# Side-chain changes in a nanobody against a Bacillaceae ABC transporter

The starting design is a 123-residue nanobody (VHH) that the modelling cannot place reliably on its target, an ABC transporter from Bacillaceae. All structures and outcomes here are predictions, with no binding measurements behind them.

Target sequence, possibly a single domain of the transporter: MKPLHEVFHNWQEKLDQDEWYFGHFFEEITTSMTSEEAFQYIPVVIQELVKLRNGFLIGEMVDFLHAVYEVANTTEIHPVLIQEKENLEGIIRKFWDEYSQQAFSEFKKSLRWK

Starting nanobody: QVQLVESGGALVQPGGSLRLSCAASGFTVIRYAMRWYRQAPGKEREWVAGISRYLGSTSYEDSVKGRFTISRDDARNTVYLQMNSLKPEDTAVYYCAAAFFGVSRDPSAMRYWGQGTQVTVSS

Here is the predicted structure of the unmutated complex.
């Protein structure tokens, strides 16, 4: 399984050639996980998400985080989410994008967070 | 609460047309790969058509290309399947489904399902 940060390598060119590029990458990861592995993977996703400075990419990674949480099959809010909440809200405001806003809102609702 | 509700299924003659609707609540359809599946009696559920997240690229199973059109109304949070030139082999229960990424067309990869609507094509 490729490191998560590799999804961003030449992503614009890859997406231009294959509209399913992110889907291929992310589904390969989520289909390989048990619920326990998915919950333990949340910090890895957050580590990459907080580095992003592009609204579209932030939206894609929030949707990926949501999908990982579905595999984890829990409403338990991982401590890393609590620790990074202000940072996450900050990058979503700073790099505003309609879809990343919607993605984050739906993610929070799924956990009844806030 | 996530819900997908299909409607529009009916009995029609060969060559006729129908428009199926799939109204979604509890999530935003533009953020999901949305798909139609169908299941004829005694057969496995099969993919019919899909519309991709955000970009809205459409794709179709070969036997329905040129006859069926999937579309999305983001304001109404609804997906449609326009079915023209209907044939008896199109007879099935039609299901609306959603997945985050939507790469796999396997029914097991779909996150949400509707309850289905019956389409019957016979003289």
């Amino acid at each position: 399984m490729k490191p998560l940060h590799e999804v961003f390598h030449n992503w614009q060119e890859k997406l231009d050639q294959d509209e399913w590029y992110f889907g291929h990458f992310f589904e390969e990861i989520t289909t390989s996980m048990t619920s326990e592995e998915a919950f333990q993977y949340i910090p890895v996703v957050i580590q990459e998400l907080v580095k992003l400075r592009n609204g579209f990419l932030i939206g894609e990674m929030v949707d990926f985080l949501h999908a990982v949480y579905e595999v984890a099959n829990t409403t338990e809010i991982h401590p890393v989410l609590i620790q990074e909440k202000e940072n996450l809200e900050g990058i979503i405001r700073k790099f505003w994008d309609e879809y990343s806003q919607q993605a984050f809102s739906e993610f929070k609702k799924s956990l009844r967070w806030k | 609460q996530v819900q997908l509700v299909e409607s529009g299924g009916a009995l029609v003659q060969p060559g006729g047309s129908l428009r199926l609707s799939c109204a979604a609540s509890g999530f935003t359809v533009i953020r999901y790969a949305m798909r139609w599946y169908r299941q004829a009696p005694g057969k496995e559920r099969e993919w019919v058509a899909g519309i991709s997240r955000y970009l809205g690229s459409t794709s179709y199973e070969d036997s329905v290309k040129g006859r069926f059109t999937i579309s999305r109304d983001d304001a109404r949070n609804t997906v449609y399947l326009q079915m023209n030139s209907l044939k008896p082999e199109d007879t099935a229960v039609y299901y609306c489904a959603a997945a985050f990424f939507g790469v796999s067309r396997d029914p097991s990869a779909m996150r949400y399902w509707g309850q289905g609507t019956q389409v019957t094509v016979s003289s």

Residues are numbered sequentially along each chain, not by an antibody scheme. Every change is made in the binder, on the best design so far.

## Trial 1: Tyr54Arg

Tyr54 lies in CDR2, and with the starting placement uncertain, it has no contacts we can assign. Tyr54Arg gives a far better predicted binder and is carried forward.

Arg54 forms salt bridges with the target's Glu60 and Asp97, hydrogen-bonds to the backbone of Phe56, and lies against Phe56 and Tyr99. A long, positive side chain probably anchors the loop by serving acidic and aromatic neighbours at once.

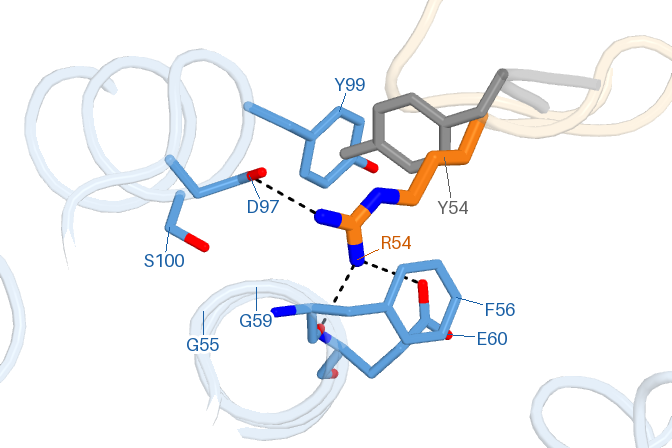
Tyr54Arg, with the old side chain in gray, the new one in orange, and target residues including Phe56, Glu60, Asp97 and Tyr99 in blue. Dashes in these pictures mark polar contacts in a single prediction; a bond that most other predictions lack is treated as absent in the text.

## Trial 2: Arg31Trp

In CDR1, Arg31 makes salt bridges with target Asp63 and Glu106, hydrogen-bonds to His66, and rests on Tyr99 and Ala103. Arg31Trp is expected to hurt greatly, so arginine stays.

The variant has no dependable placement. Tryptophan is neutral and bulky, so both lost charge pairing and poor fit are plausible causes.

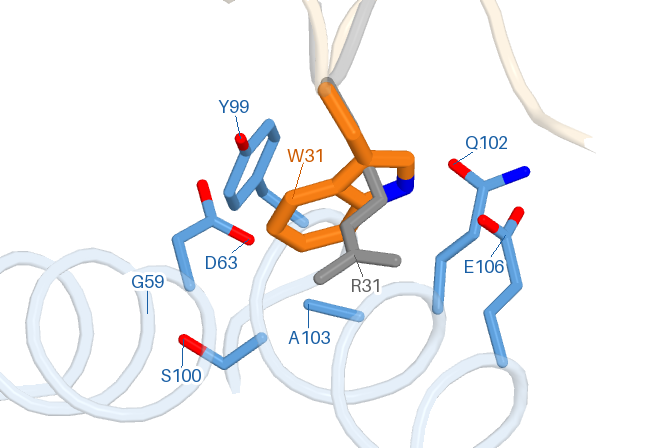
Arg31Trp, laid onto the earlier design's pose, near target Asp63, Tyr99 and Glu106.

## Trial 3: Arg31Ser

Arg31Ser puts a small polar residue where arginine spans target Asp63, His66 and Glu106. The modelled interface deteriorates sharply, and the change is dropped.

Ser31 only grazes target Asp63 and Tyr99. Since a small residue and a large one both fare badly, bulk alone is an unlikely explanation: the site seems to need arginine's reach and charge.

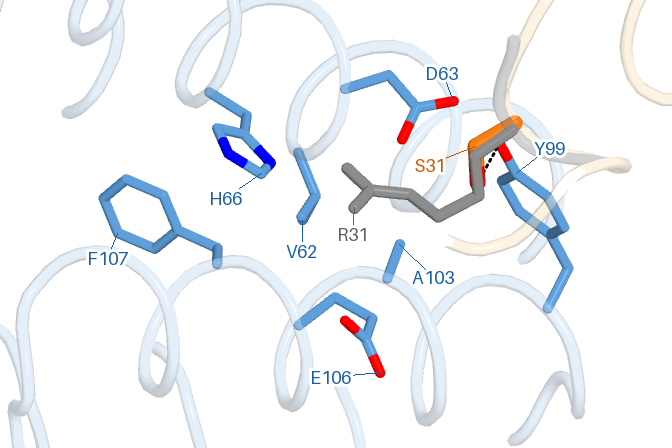
Arg31Ser beside target Asp63, His66, Tyr99 and Glu106.

## Trial 4: Ile30Val and Arg54Met

Ile30Val shortens a CDR1 residue resting on target Tyr99, while Arg54Met replaces the partner of target Glu60 and Asp97. The result is a far poorer predicted binder, and neither change is kept.

Both new residues touch Tyr99, but methionine makes none of arginine's polar contacts. Binder Arg31 also loses its bond to target His66, and binder Phe100 leaves target Asp63, although the binder's Thr28 backbone gains a bond to target Glu106. The missing charge is the likelier cause, but the changes are not separated.

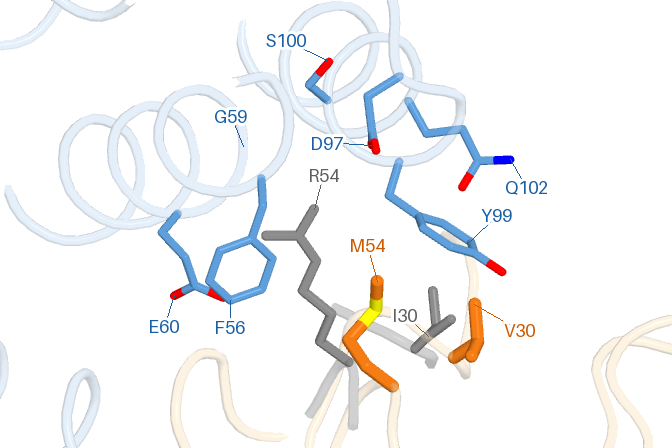
Arg54Met and Ile30Val with target Phe56, Glu60, Asp97 and Tyr99.

## Trial 5: Thr28Ser

Thr28 in CDR1 hydrogen-bonds to target Glu106. Thr28Ser keeps the hydroxyl and removes a methyl group. The modelled interface improves, and Ser28 joins Arg54 in the best design so far.

Serine bonds to both Gln102 and Glu106, a turn apart on a target helix. Without the branch, its hydroxyl may orient more freely between them.

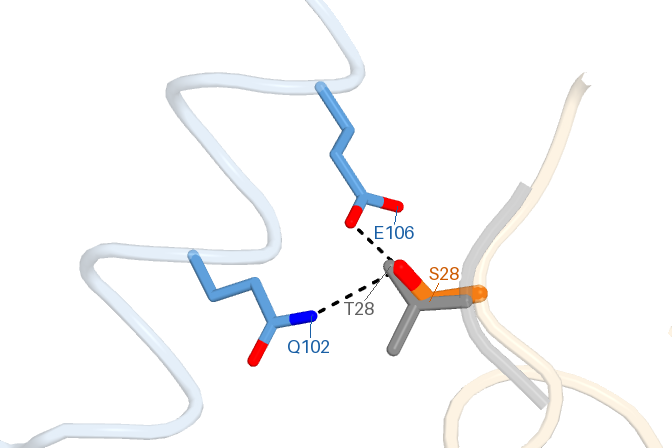
Thr28Ser next to target Gln102 and Glu106.

## Trial 6: Arg54Lys

Arg54 pairs with target Glu60 and Asp97, and Arg54Lys offers the same charge on a different end group. The change is expected to hurt and is set aside.

Lys54 keeps the Glu60 salt bridge, the bond to the Phe56 backbone and the aromatic packing, but misses Asp97. Arginine's broad guanidinium group can apparently span both acids where lysine's compact amine cannot.

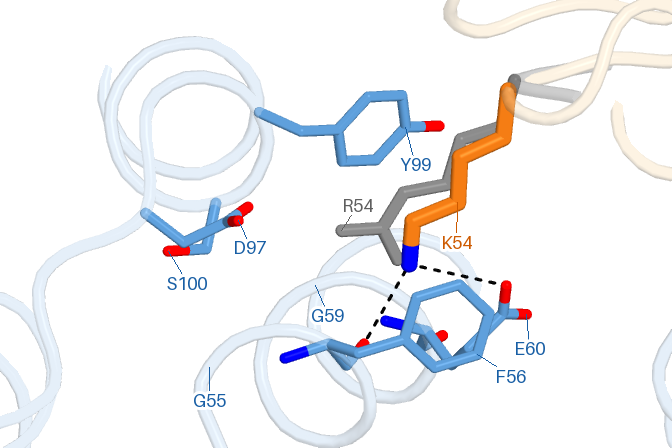
Arg54Lys among target Phe56, Glu60, Asp97 and Tyr99.

## Trial 7: Arg31Gln

Arg31Gln swaps the charged partner of target Asp63 and Glu106 for a neutral amide. This is a much poorer predicted binder, so Arg31 remains.

Gln31 hydrogen-bonds to target Asp63 and His66 and touches Glu106, but forms no salt bridges. Binder Ser28 also gives up its side-chain bonds to target Gln102 and Glu106, merely leaning on the latter. Neutral hydrogen bonding seems insufficient in this acidic patch.

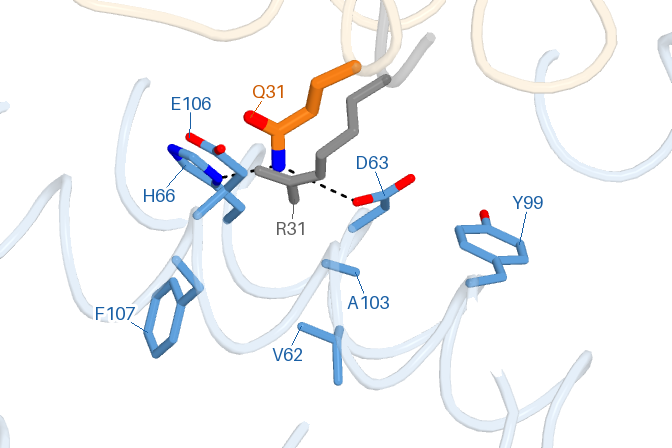
Arg31Gln with target Asp63, His66 and Glu106.

## Trial 8: Arg54Gly and Leu55Ile

Arg54Gly removes the side chain that reaches target Glu60 and Asp97. Leu55Ile reshapes its CDR2 neighbour, which only brushes target Leu15 and Phe56. Together they are expected to hurt severely, and both are discarded.

The binder's position becomes uncertain again. Loss of the arginine anchor would fit the earlier results, though glycine's flexibility or the isoleucine could contribute.

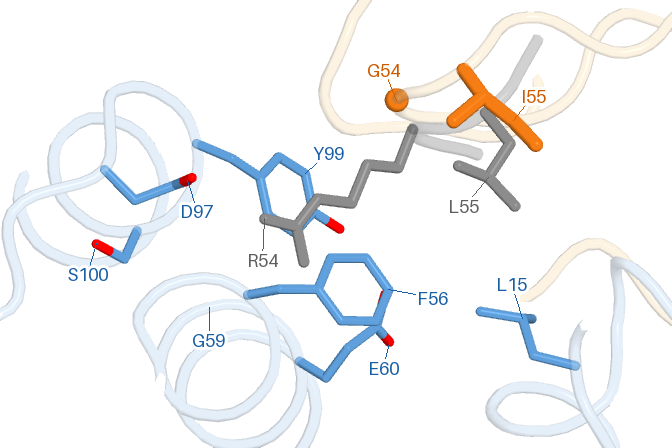
Arg54Gly and Leu55Ile with target Leu15, Phe56, Glu60 and Asp97.

## Trial 9: Ala33Val and Gly102Ala

Ala33 in CDR1 has no consistent target contact, and Gly102 in CDR3 skims target Trp20 and Glu27. Ala33Val and Gly102Ala enlarge each a little. The variant is a better predicted binder, and both changes are carried forward.

Val33 now meets the ring of target Trp20, while Ala102 remains marginal. Binder Phe101 and Tyr112 gain packing against target Asp63 and Glu70 respectively, and binder Val103 loses its packing against target Glu27. Filling space beside Trp20 is a plausible benefit, but neither change can be credited alone.

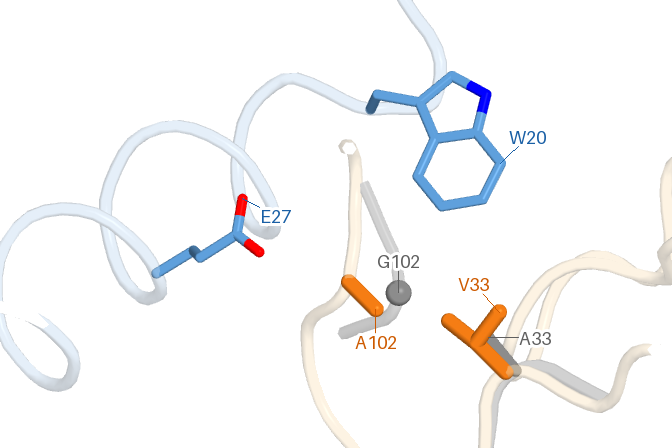
Gly102Ala and Ala33Val near target Trp20 and Glu27.

## Trial 10: Tyr32Arg

Tyr32 in CDR1 makes glancing contact with target Glu70. Tyr32Arg leaves predicted binding about the same and is not adopted.

Arg32 does form a salt bridge with Glu70. That acid already pairs with the binder's Arg111, which may be why another positive partner adds little.

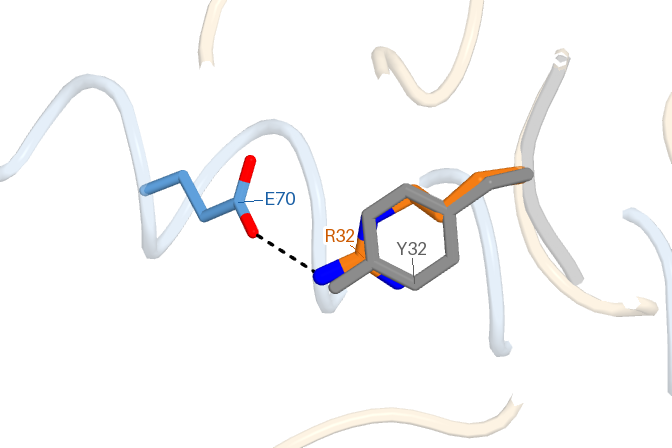
Tyr32Arg beside target Glu70.

## Trial 11: Phe100Lys and Val103His

In CDR3, Phe100 lies across target Asp63, His66, Ala67 and Glu70. Val103 sits against target Gly23 and His24, its backbone bonded to Glu27. With Phe100Lys and Val103His, the modelled interface deteriorates, and neither is retained.

Lys100 forms a salt bridge with Asp63, while binder Arg31 loses its links to Asp63 and His66, and binder Ser28 its bond to target Gln102. His103 keeps the backbone bond but packs against target Trp20 instead. Lysine may compete with Arg31 for the same acid, though the histidine could also be responsible.

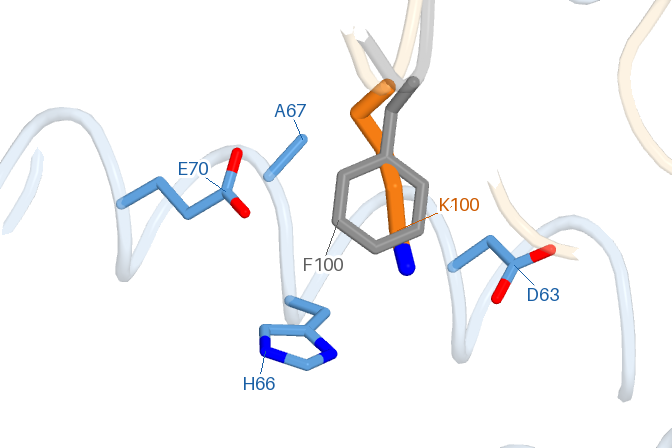
Phe100Lys with target Asp63, His66, Ala67 and Glu70.

## Trial 12: Phe100Leu

Phe100Leu replaces the ring covering the target helix from Asp63 to Glu70 with a smaller hydrophobic group. The modelled interface is about as good as before, and Phe100 stays.

Leu100 still covers Asp63, His66 and Ala67, suggesting that aromaticity is dispensable. Elsewhere, binder Arg111 loses its salt bridge to Glu70. Target Glu27 loses contact with binder Phe101 but gains a bond from the Ser104 backbone.

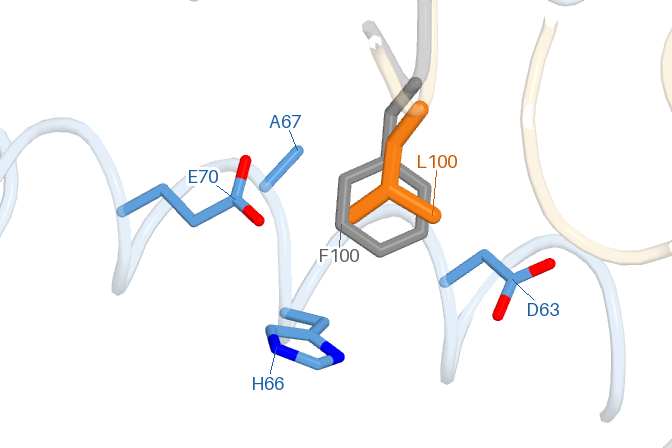
Phe100Leu against target Asp63, His66, Ala67 and Glu70.

## Trial 13: Arg31Lys and Ser57Pro

Arg31 engages target Asp63, His66 and Glu106, and Ser57 in CDR2 hydrogen-bonds to target Glu19. Combining Arg31Lys with Ser57Pro yields a far poorer predicted binder, so the best design so far stands.

Lys31 preserves the salt bridges but not the His66 bond, and Pro57 touches Glu19 without bonding to it. Binder Ser28 loses its backbone bond to Glu106, while binder Arg111 and Tyr112 lose some contact with target Glu70. Missing hydrogen bonds or proline's backbone constraint could explain the drop, and either change may be responsible.

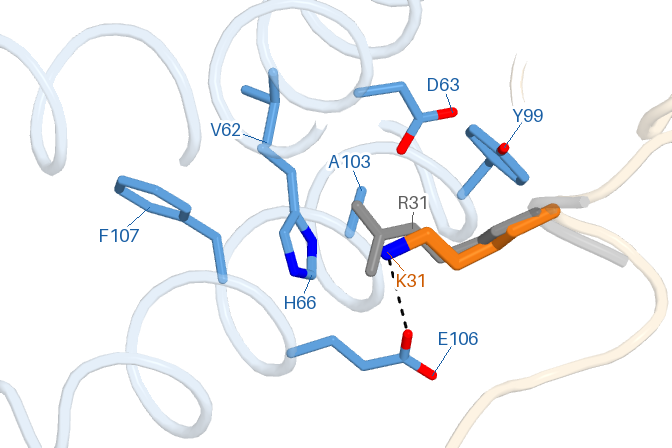
Arg31Lys among target Asp63, His66, Tyr99 and Glu106.

## Trial 14: Phe100Ile

Phe100Ile places a beta-branched residue where the ring meets target Asp63, His66, Ala67 and Glu70. It is expected neither to help nor to hurt and is not kept.

Like leucine, isoleucine retains all those partners except Glu70, and binder Phe101 again leaves target Glu27. Nonpolar cover seems to matter more here than exact shape.

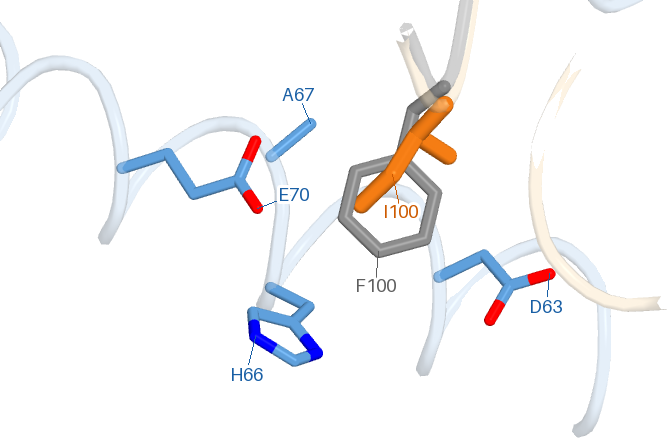
Phe100Ile alongside target Asp63, His66, Ala67 and Glu70.

## Trial 15: Arg53Tyr

Arg53 in CDR2 forms salt bridges with target Glu60 and Asp63. Arg53Tyr gives a comparable predicted binder, and arginine is left in place.

Tyr53 hydrogen-bonds to Glu60 and lies against it, while binder Phe101 loses contact with target Glu27. The charge may be expendable because binder Arg54 and Arg31 already pair with the same acids.

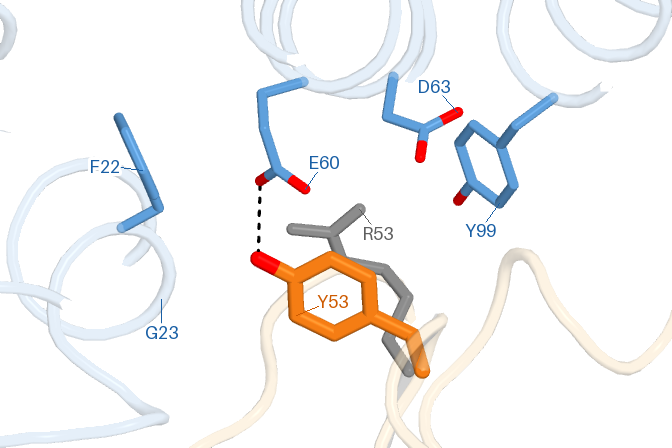
Arg53Tyr near target Phe22, Glu60 and Asp63.

## Trial 16: Val103Thr

Val103 contacts target Gly23 and His24 and bonds through its backbone to Glu27. Val103Thr introduces a hydroxyl at similar size. The modelled interface holds about level, and valine is retained.

Thr103 keeps the backbone bond and the His24 contact, trading Gly23 for packing and a side-chain hydrogen bond with Glu27. The new bond may only offset the cost of taking polar groups out of water.

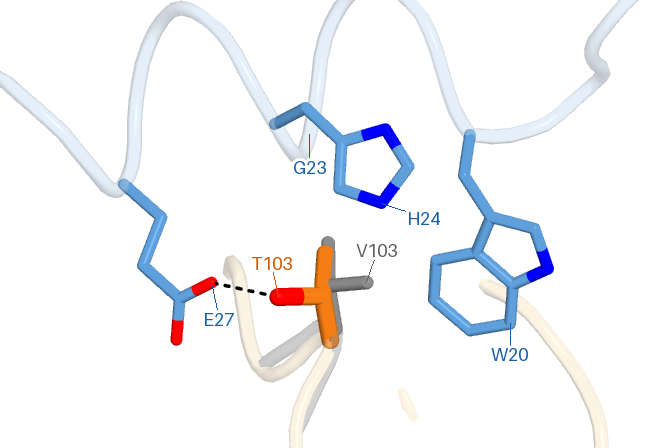
Val103Thr with target Gly23, His24 and Glu27.

## Trial 17: Ser104Tyr

Ser104 in CDR3 hardly reaches target Glu27. Ser104Tyr makes no appreciable difference to predicted binding and is not carried forward.

Tyrosine's contact with Glu27 is just as faint, suggesting that the added ring lies outside the interface.

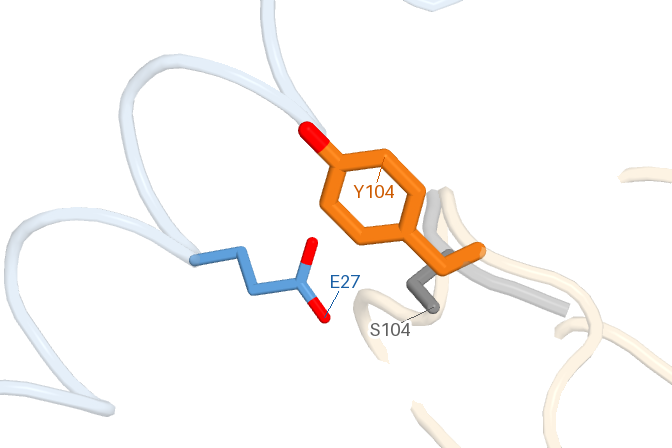
Ser104Tyr beside target Glu27.

## The best design and what the target favors

The overall best comes from trial 9 and carries Thr28Ser, Ala33Val, Tyr54Arg and Gly102Ala. It is a far better predicted binder than the start, with a confidently modelled interface on a largely helical, acidic surface.

Final nanobody: QVQLVESGGALVQPGGSLRLSCAASGFSVIRYVMRWYRQAPGKEREWVAGISRRLGSTSYEDSVKGRFTISRDDARNTVYLQMNSLKPEDTAVYYCAAAFFAVSRDPSAMRYWGQGTQVTVSS

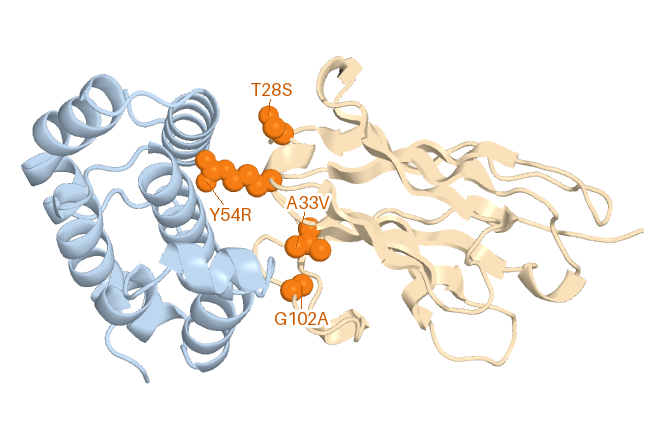
The final complex, with the target in pale blue, the binder in pale orange, and side chains that differ from the start as orange spheres.

Above all, the predictions favor arginine at binder positions 31 and 54. Arg31 links target Asp63, His66 and Glu106, Arg54 links Glu60, Asp97 and the Phe56 backbone, and both lie against Tyr99. A small hydroxyl residue suits binder position 28, and Val33 with Ala102 is favored as a pair.

CDR3 supplies broad packing. Position 100 accepts phenylalanine, leucine or isoleucine, and 103 accepts valine or threonine. Binder Phe101 nestles against target Gly23, Phe26, Glu27, Asp63, Phe64 and Ala67, while binder Arg111 and Tyr112 hold target Glu70, though no trial varies these residues. Positions 32, 53 and 104 tolerate the changes tried without gaining from them.

The predictions argue against neutral replacements at 31 or 54, and against assuming that lysine can stand in for arginine. They also counsel caution with Lys100, His103 and Pro57, each seen only in a poorer paired variant. Positive charge appears most useful where it spans otherwise unpaired target acids, and adds little where an acid already has a partner.